# Designing a minibinder for CTP pyrophosphohydrolase

Target, CTP pyrophosphohydrolase: MTNPTFGEKEANVEYVTRYGVYAVIPDEKKEKIILVQAPNGAWFLPGGEIEEGENHQTALERELMEELGFTAQLGRYLGQADEYFYSRHRDTHFYNPAYLYEVTSFQEVQKPLEDFNQLAWFPVEEAIETLKRGSHKWGIQAWKNTLKA

Starting binder: MEELLRDEAGQIAFIRQLFEALGYSPSVFEEVMSDPKVKKLVKEELRRYIKSGKSYEELLEFVRRFVRRYMRD

All structures and binding effects here are computed estimates, untested by experiment.

## Trial 1

Problem: What is the net effect on binding of substituting L to H at position 41, F to Y at 62 and R to N at 65 in the starting binder?

Solution: A predicted loss. In helix 5, F62 and R65 pack against target F116, and R65 forms salt bridges with target E66 and E114; helix 4's L41 only grazes F116. The variant cannot be placed reliably, but neutral asparagine could not supply those bridges.

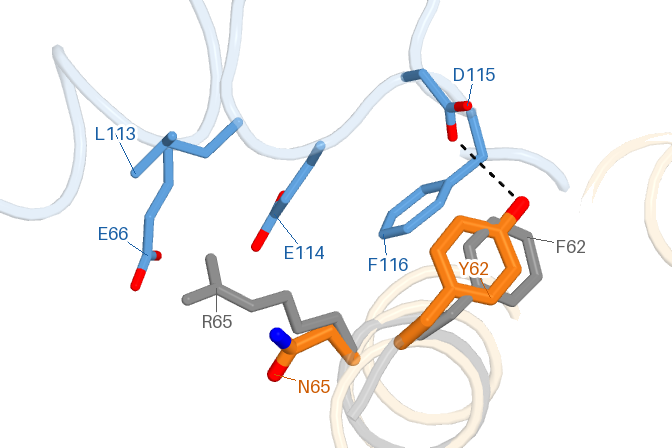
Binder R to N at 65 and F to Y at 62 near target E66, E114 and F116, with old side chains gray, new ones orange and target residues blue. In every panel, a dashed line is a polar contact in that particular model; the text goes by what most predictions agree on, which may be fewer bonds.

## Trial 2

Problem: Would R to P at position 68, Y to H at 70, M to R at 71 and D to N at 73 weaken binding relative to the best design so far?

Solution: Yes, greatly, by prediction, and no dependable binding arrangement emerges. Proline forfeits R68's salt bridges to target E51, E66 and E114 and may distort helix 5. The other substitutions alter residues contacting target P39, H89 and S87, so the cause remains open.

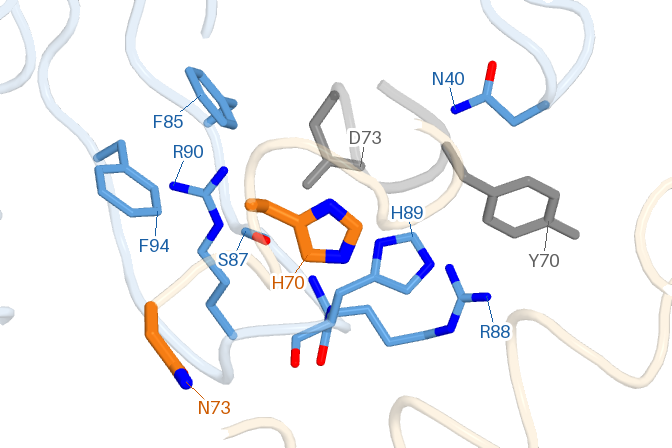
D to N at 73 and Y to H at 70, overlaid on the earlier pose near target N40, S87 and H89.

## Trial 3

Problem: Is binding expected to hold, rise or fall with E to Q at position 31, R to Q at 69, Y to H at 70 and D to Q at 73?

Solution: It is likely to fall sharply, with the variant's placement uncertain. Binder E31 pairs with target R88, and R69 with target E63, E66, E67 and E114. Glutamine can hydrogen-bond but has no charge, so lost attraction may contribute.

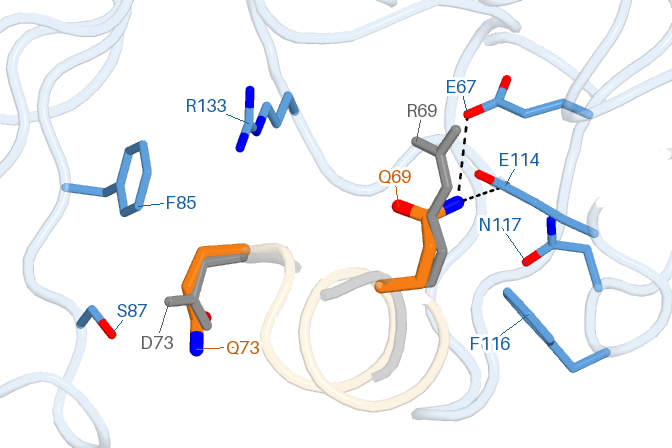
R to Q at 69 and D to Q at 73 near target E67, S87 and E114.

## Trial 4

Problem: What is the net effect of V to Q at position 28, E to H at 45 and Y to F at 70?

Solution: A predicted gain in binding. In helix 4, E45 sat beside target D115, like charge against like. H45 instead hydrogen-bonds to D115 and packs against target F116, while binder R48 and Y49 also engage D115. F70 keeps its contacts with target P39 and N40 and adds H89; Q28 makes no lasting contact. Relieved repulsion is a plausible contributor, and all three substitutions carry forward.

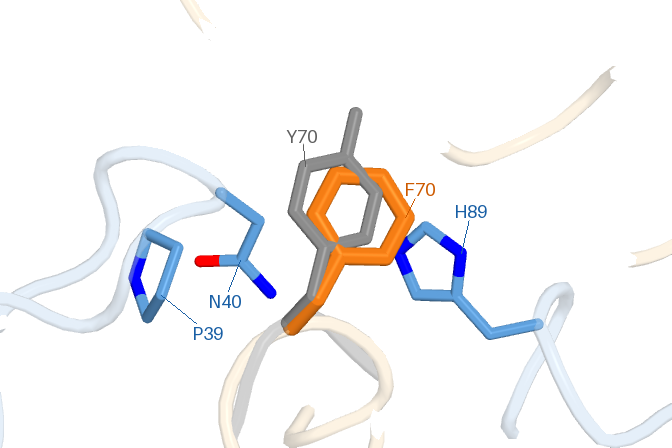
Y to F at 70 beside target P39, N40 and H89.

## Trial 5

Problem: Would H to S at position 45 and R to Y at 48 bind less well than the best design so far?

Solution: Yes, in the model. H45's hydrogen bonds and R48's salt bridge to target D115 vanish, along with H45's packing against target F116. Serine is probably too short to reach, and tyrosine lacks the complementary charge.

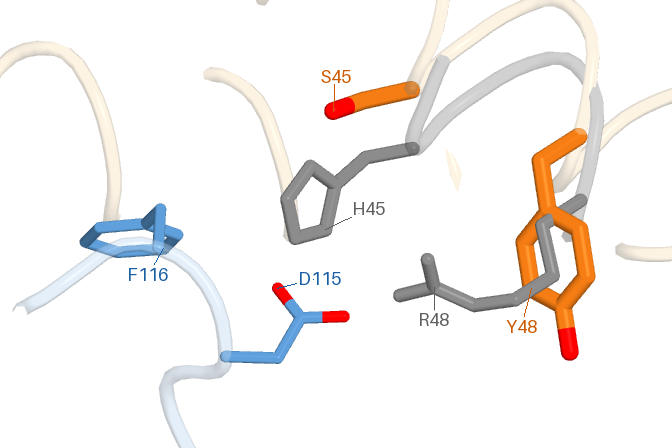
H to S at 45 and R to Y at 48 near target D115 and F116.

## Trial 6

Problem: Should we expect binding to be kept, gained or lost with Y to L at position 49, R to Y at 65 and F to Y at 66?

Solution: Much is likely lost, and the modelled complex is unreliable. Leucine cannot reproduce Y49's hydrogen bond to target D115, nor tyrosine R65's salt bridges. Binder F66 rests against target P39 and F116, a nonpolar spot that may not welcome a hydroxyl.

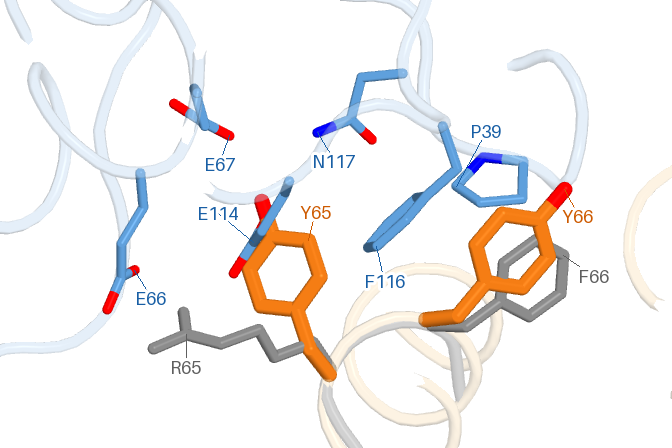
R to Y at 65 and F to Y at 66, overlaid on the earlier pose near target P39, E114 and F116.

## Trial 7

Problem: What is the net effect of L to A at position 4, E to D at 8 and K to A at 37?

Solution: Essentially no change in predicted binding. These binder positions, in helices 1, 2 and 4, make no persistent target contact before or after, which probably explains the tolerance. The substitutions are not retained.

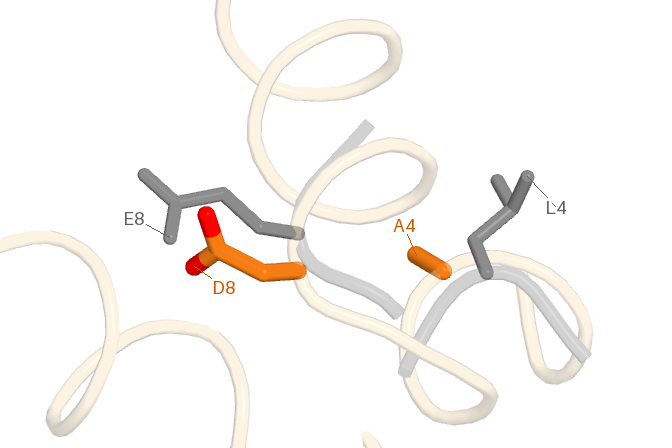
L to A at 4 and E to D at 8, with no target residue close enough to draw.

## Trial 8

Problem: Would E to Q at position 31, H to N at 45 and R to L at 72 weaken binding?

Solution: Yes, the predicted loss is large. R72, in the binder's tail, bridges to target E67, packs against F44 and hydrogen-bonds to N40 and G47. Uncharged L72 turns to target R18, R90 and R133 instead. Q31 and N45 merely brush target H89 and D115, and new contacts from binder M71 and D73 apparently cannot compensate.

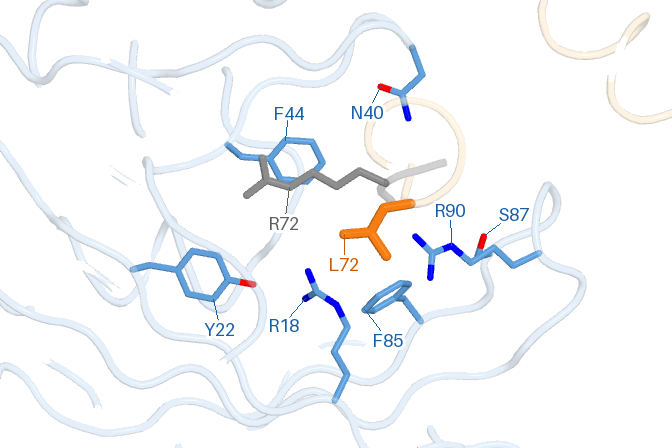
R to L at 72 among target R18, N40, F44 and R90.

## Trial 9

Problem: Is binding expected to hold, rise or fall with E to V at position 31, V to R at 38, R to K at 69 and R to Y at 72?

Solution: It is likely to fall steeply, with no trustworthy pose to inspect. Valine cannot make E31's hydrogen bond to target H89, tyrosine loses R72's charge, and arginine might crowd target P39, which V38 grazes.

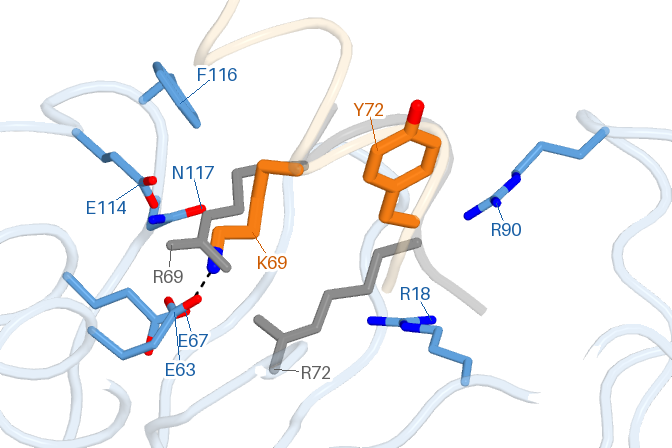
R to K at 69 and R to Y at 72 near target E63, E67 and R90.

## Trial 10

Problem: What is the net effect of F to L at position 66 and R to K at both 69 and 72?

Solution: A large predicted loss of binding, with the docking left unresolved. Both arginines pair with target E67, and lysine keeps their charge, so charge alone seems insufficient. Arginine's broader hydrogen bonding, or the binder F66 ring against target P39 and F116, may matter.

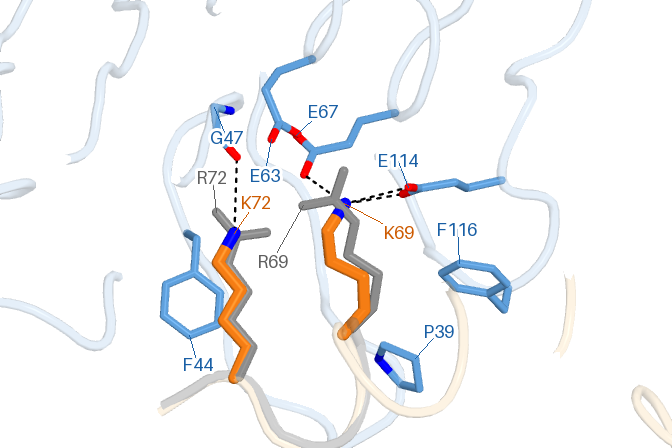
R to K at 69 and 72 near target F44, E63 and E67.

## Trial 11

Problem: Would F to R at position 66, R to K at 68, F to Y at 70 and D to N at 73 weaken binding?

Solution: Yes, severely, according to the model, which finds no convincing placement. Y70 was accommodated in the starting binder. A stronger suspect is the charge introduced where binder F66 meets nonpolar target P39 and F116, though it is not tested alone.

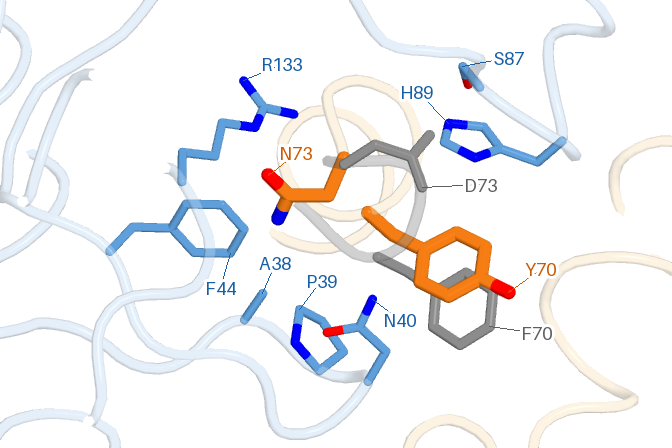
D to N at 73 and F to Y at 70 near target P39, S87 and H89.

## Trial 12

Problem: Should we expect binding to be kept, gained or lost with V to L at position 38 and R to M at 72?

Solution: A large loss is likely. L38 packs more fully against target P39, but M72 abandons target N40, F44, G47 and E67 for R18, and binder D73 leaves target F85. Methionine is long like arginine, so length alone appears inadequate.

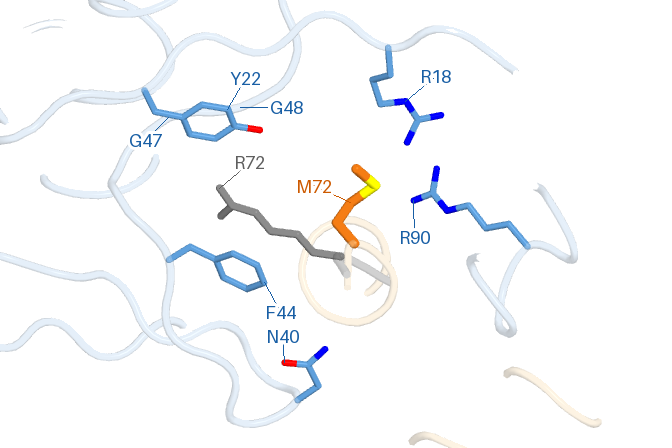
R to M at 72 among target R18, N40, F44 and G47.

## Trial 13

Problem: What is the net effect of E to D at position 31 and Y to R at 49?

Solution: A predicted gain in binding. In helix 3, the shorter D31 preserves the hydrogen bond and packing with target H89. R49 turns a hydrogen bond with target D115 into a salt bridge, plausibly suiting that acid better. Both substitutions carry forward.

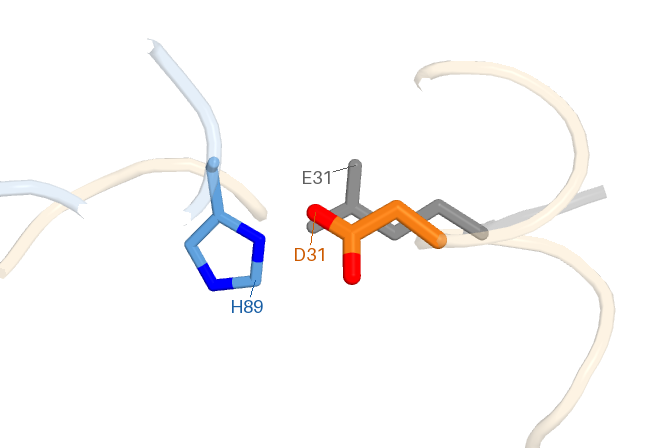
E to D at 31 beside target H89.

## Trial 14

Problem: Would G to L at position 10, D to R at 31, R to S at 69 and R to E at 72 bind less well than the best design so far?

Solution: Yes, far less well by prediction, and the binder shifts. S69 keeps only target P39, while E72 loses the bridge to target E67, which its charge would repel. Binder D73 releases target F85 and S87. R31 finds target D91, apparently too little compensation; position 10 stays out of contact.

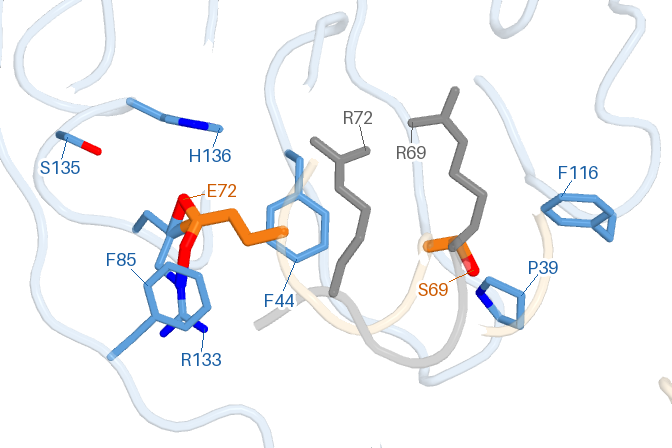
R to S at 69 and R to E at 72 near target P39, F44 and R133.

## Trial 15

Problem: Is binding expected to hold, rise or fall with I to V at position 12, D to N at 35, K to L at 37 and V to G at 38?

Solution: It is likely to rise. N35 hydrogen-bonds to target N40's backbone, L37 and L41 pack against target P39, and G38 makes a backbone-to-backbone hydrogen bond with that proline. Removing valine's bulk may let helix 4 approach this loop. Binder Q28 also reaches target H89's backbone, while V12 makes no contact. All four substitutions carry forward.

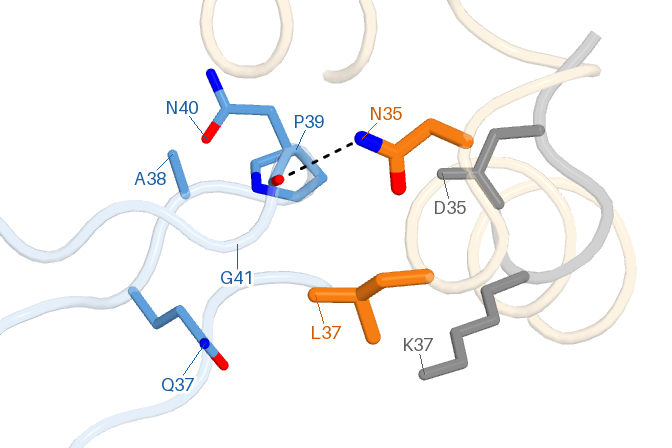
K to L at 37 and D to N at 35 beside target P39 and N40.

## Trial 16

Problem: What is the net effect of Q to N at position 28, H to K at 45, R to N at 69 and D to N at 73?

Solution: Little change in predicted binding. N28, K45 and N73 keep contacts with target H89, D115 and S87, respectively. N69 still packs against target P39 and F116 but loses its salt bridges, as does N73 with target R90. The contacts do not explain why this costs so little. Nothing carries forward.

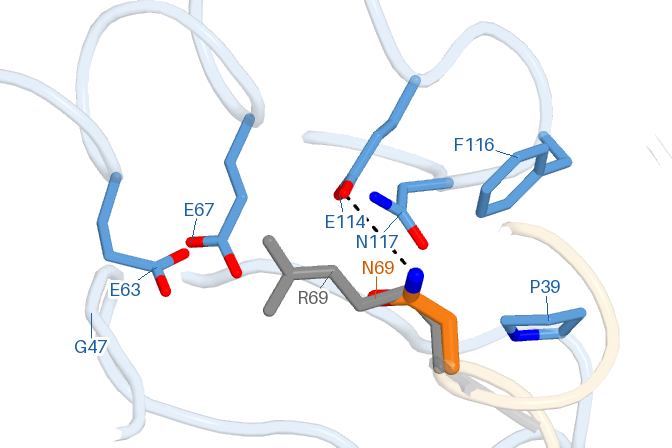
R to N at 69 near target P39, E67 and F116.

## Trial 17

Problem: Would Q to I at position 28, L to G at 37 and R to S at 69 weaken binding?

Solution: Yes, by prediction. I28 loses the hydrogen bond to target H89, and G37 scarcely reaches target P39. S69 trades its salt bridges for a hydrogen bond to target N117, and binder R65 releases target E114. Since N69 was tolerated, lost charge at 69 may not be the main cause.

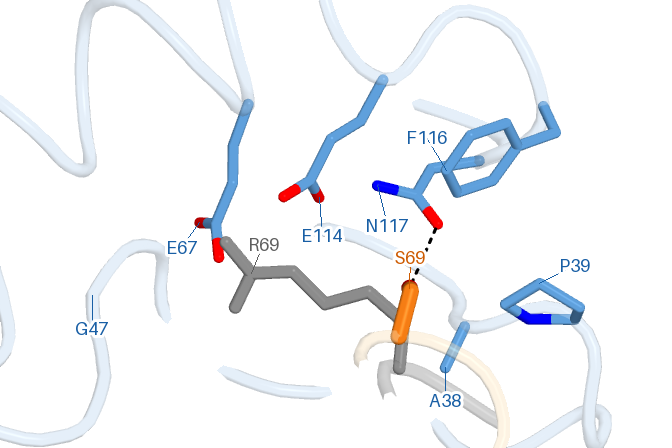
R to S at 69 near target P39, F116 and N117.

## Trial 18

Problem: Should we expect binding to be kept, gained or lost with G to A at position 38, R to F at 49 and F to Y at 62?

Solution: A loss is likely. Nonpolar F49 gives up the salt bridge to target D115. Binder A38 keeps its backbone bond to target P39, but L37 loses its packing there. Y62's new hydrogen bond to D115 apparently falls short of offsetting these losses.

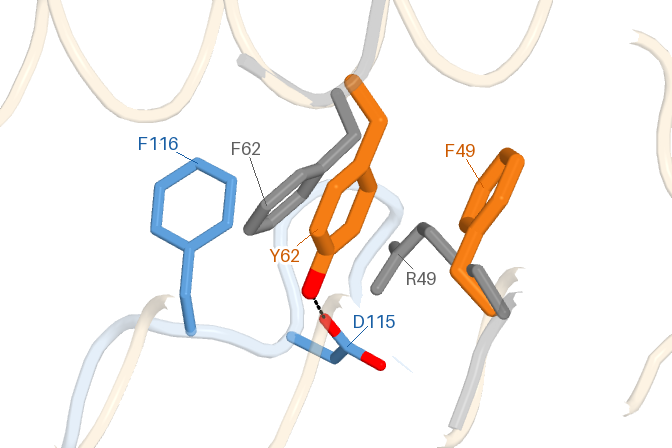
F to Y at 62 and R to F at 49 near target D115 and F116.

## Trial 19

Problem: What is the net effect of E to Q at position 20, Q to L at 28 and L to G at 37?

Solution: A predicted loss of binding. Position 20 stays clear of the target. L28 replaces a hydrogen bond with packing against target H89, and G37 has no side chain to cover target P39. Either change could be responsible, echoing trial 17.

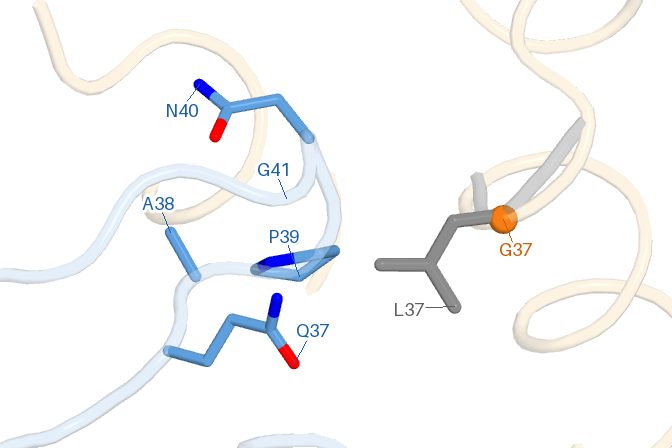
L to G at 37 beside target P39 and N40.

## The best design and what the target favors

The best design combines the substitutions from trials 4, 13 and 15. It is predicted to bind far better than the starting binder, with a confidently modelled interface.

Final binder: MEELLRDEAGQVAFIRQLFEALGYSPSQFEDVMSNPLGKKLVKEHLRRRIKSGKSYEELLEFVRRFVRRFMRD

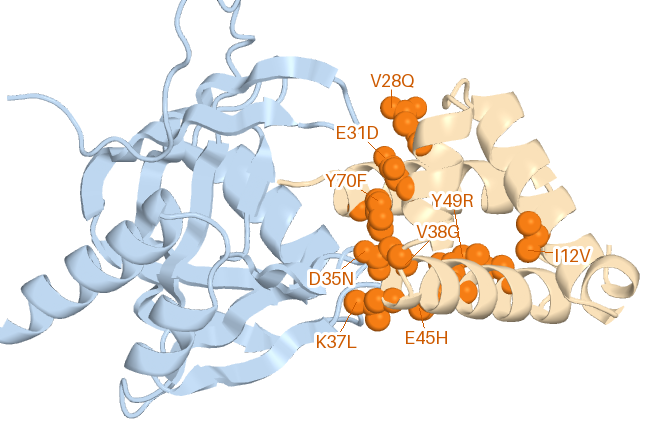
The final complex, with the target pale blue, the binder pale orange and side chains that differ from the start as orange spheres.

Because substitutions came in groups, individual preferences are inferences. The predictions favor a positively charged helix 5 and tail, with binder R65, R68, R69 and R72 facing target E51, E63, E66, E67 and E114. Every variant replacing R72 fares far worse, whereas R69 can give way to asparagine in one combination.

Around target P39 and F116, the predictions favor nonpolar packing from binder L37, L41, F62, F66 and F70, with tiny G38 and hydrogen-bonding N35 beside the target's P39–N40 loop. Target D115 suits hydrogen-bond donors or positive charges at binder positions 45 and 49. Across target F85 to R90, polar Q28, acidic D31, nonpolar M71 and a small polar residue at 73 complete the interface.

The predictions discourage an acid at binder position 45, nonpolar residues at 28 or 49, removing the side chain at 37, and replacing F66 or R72, even with similar residues.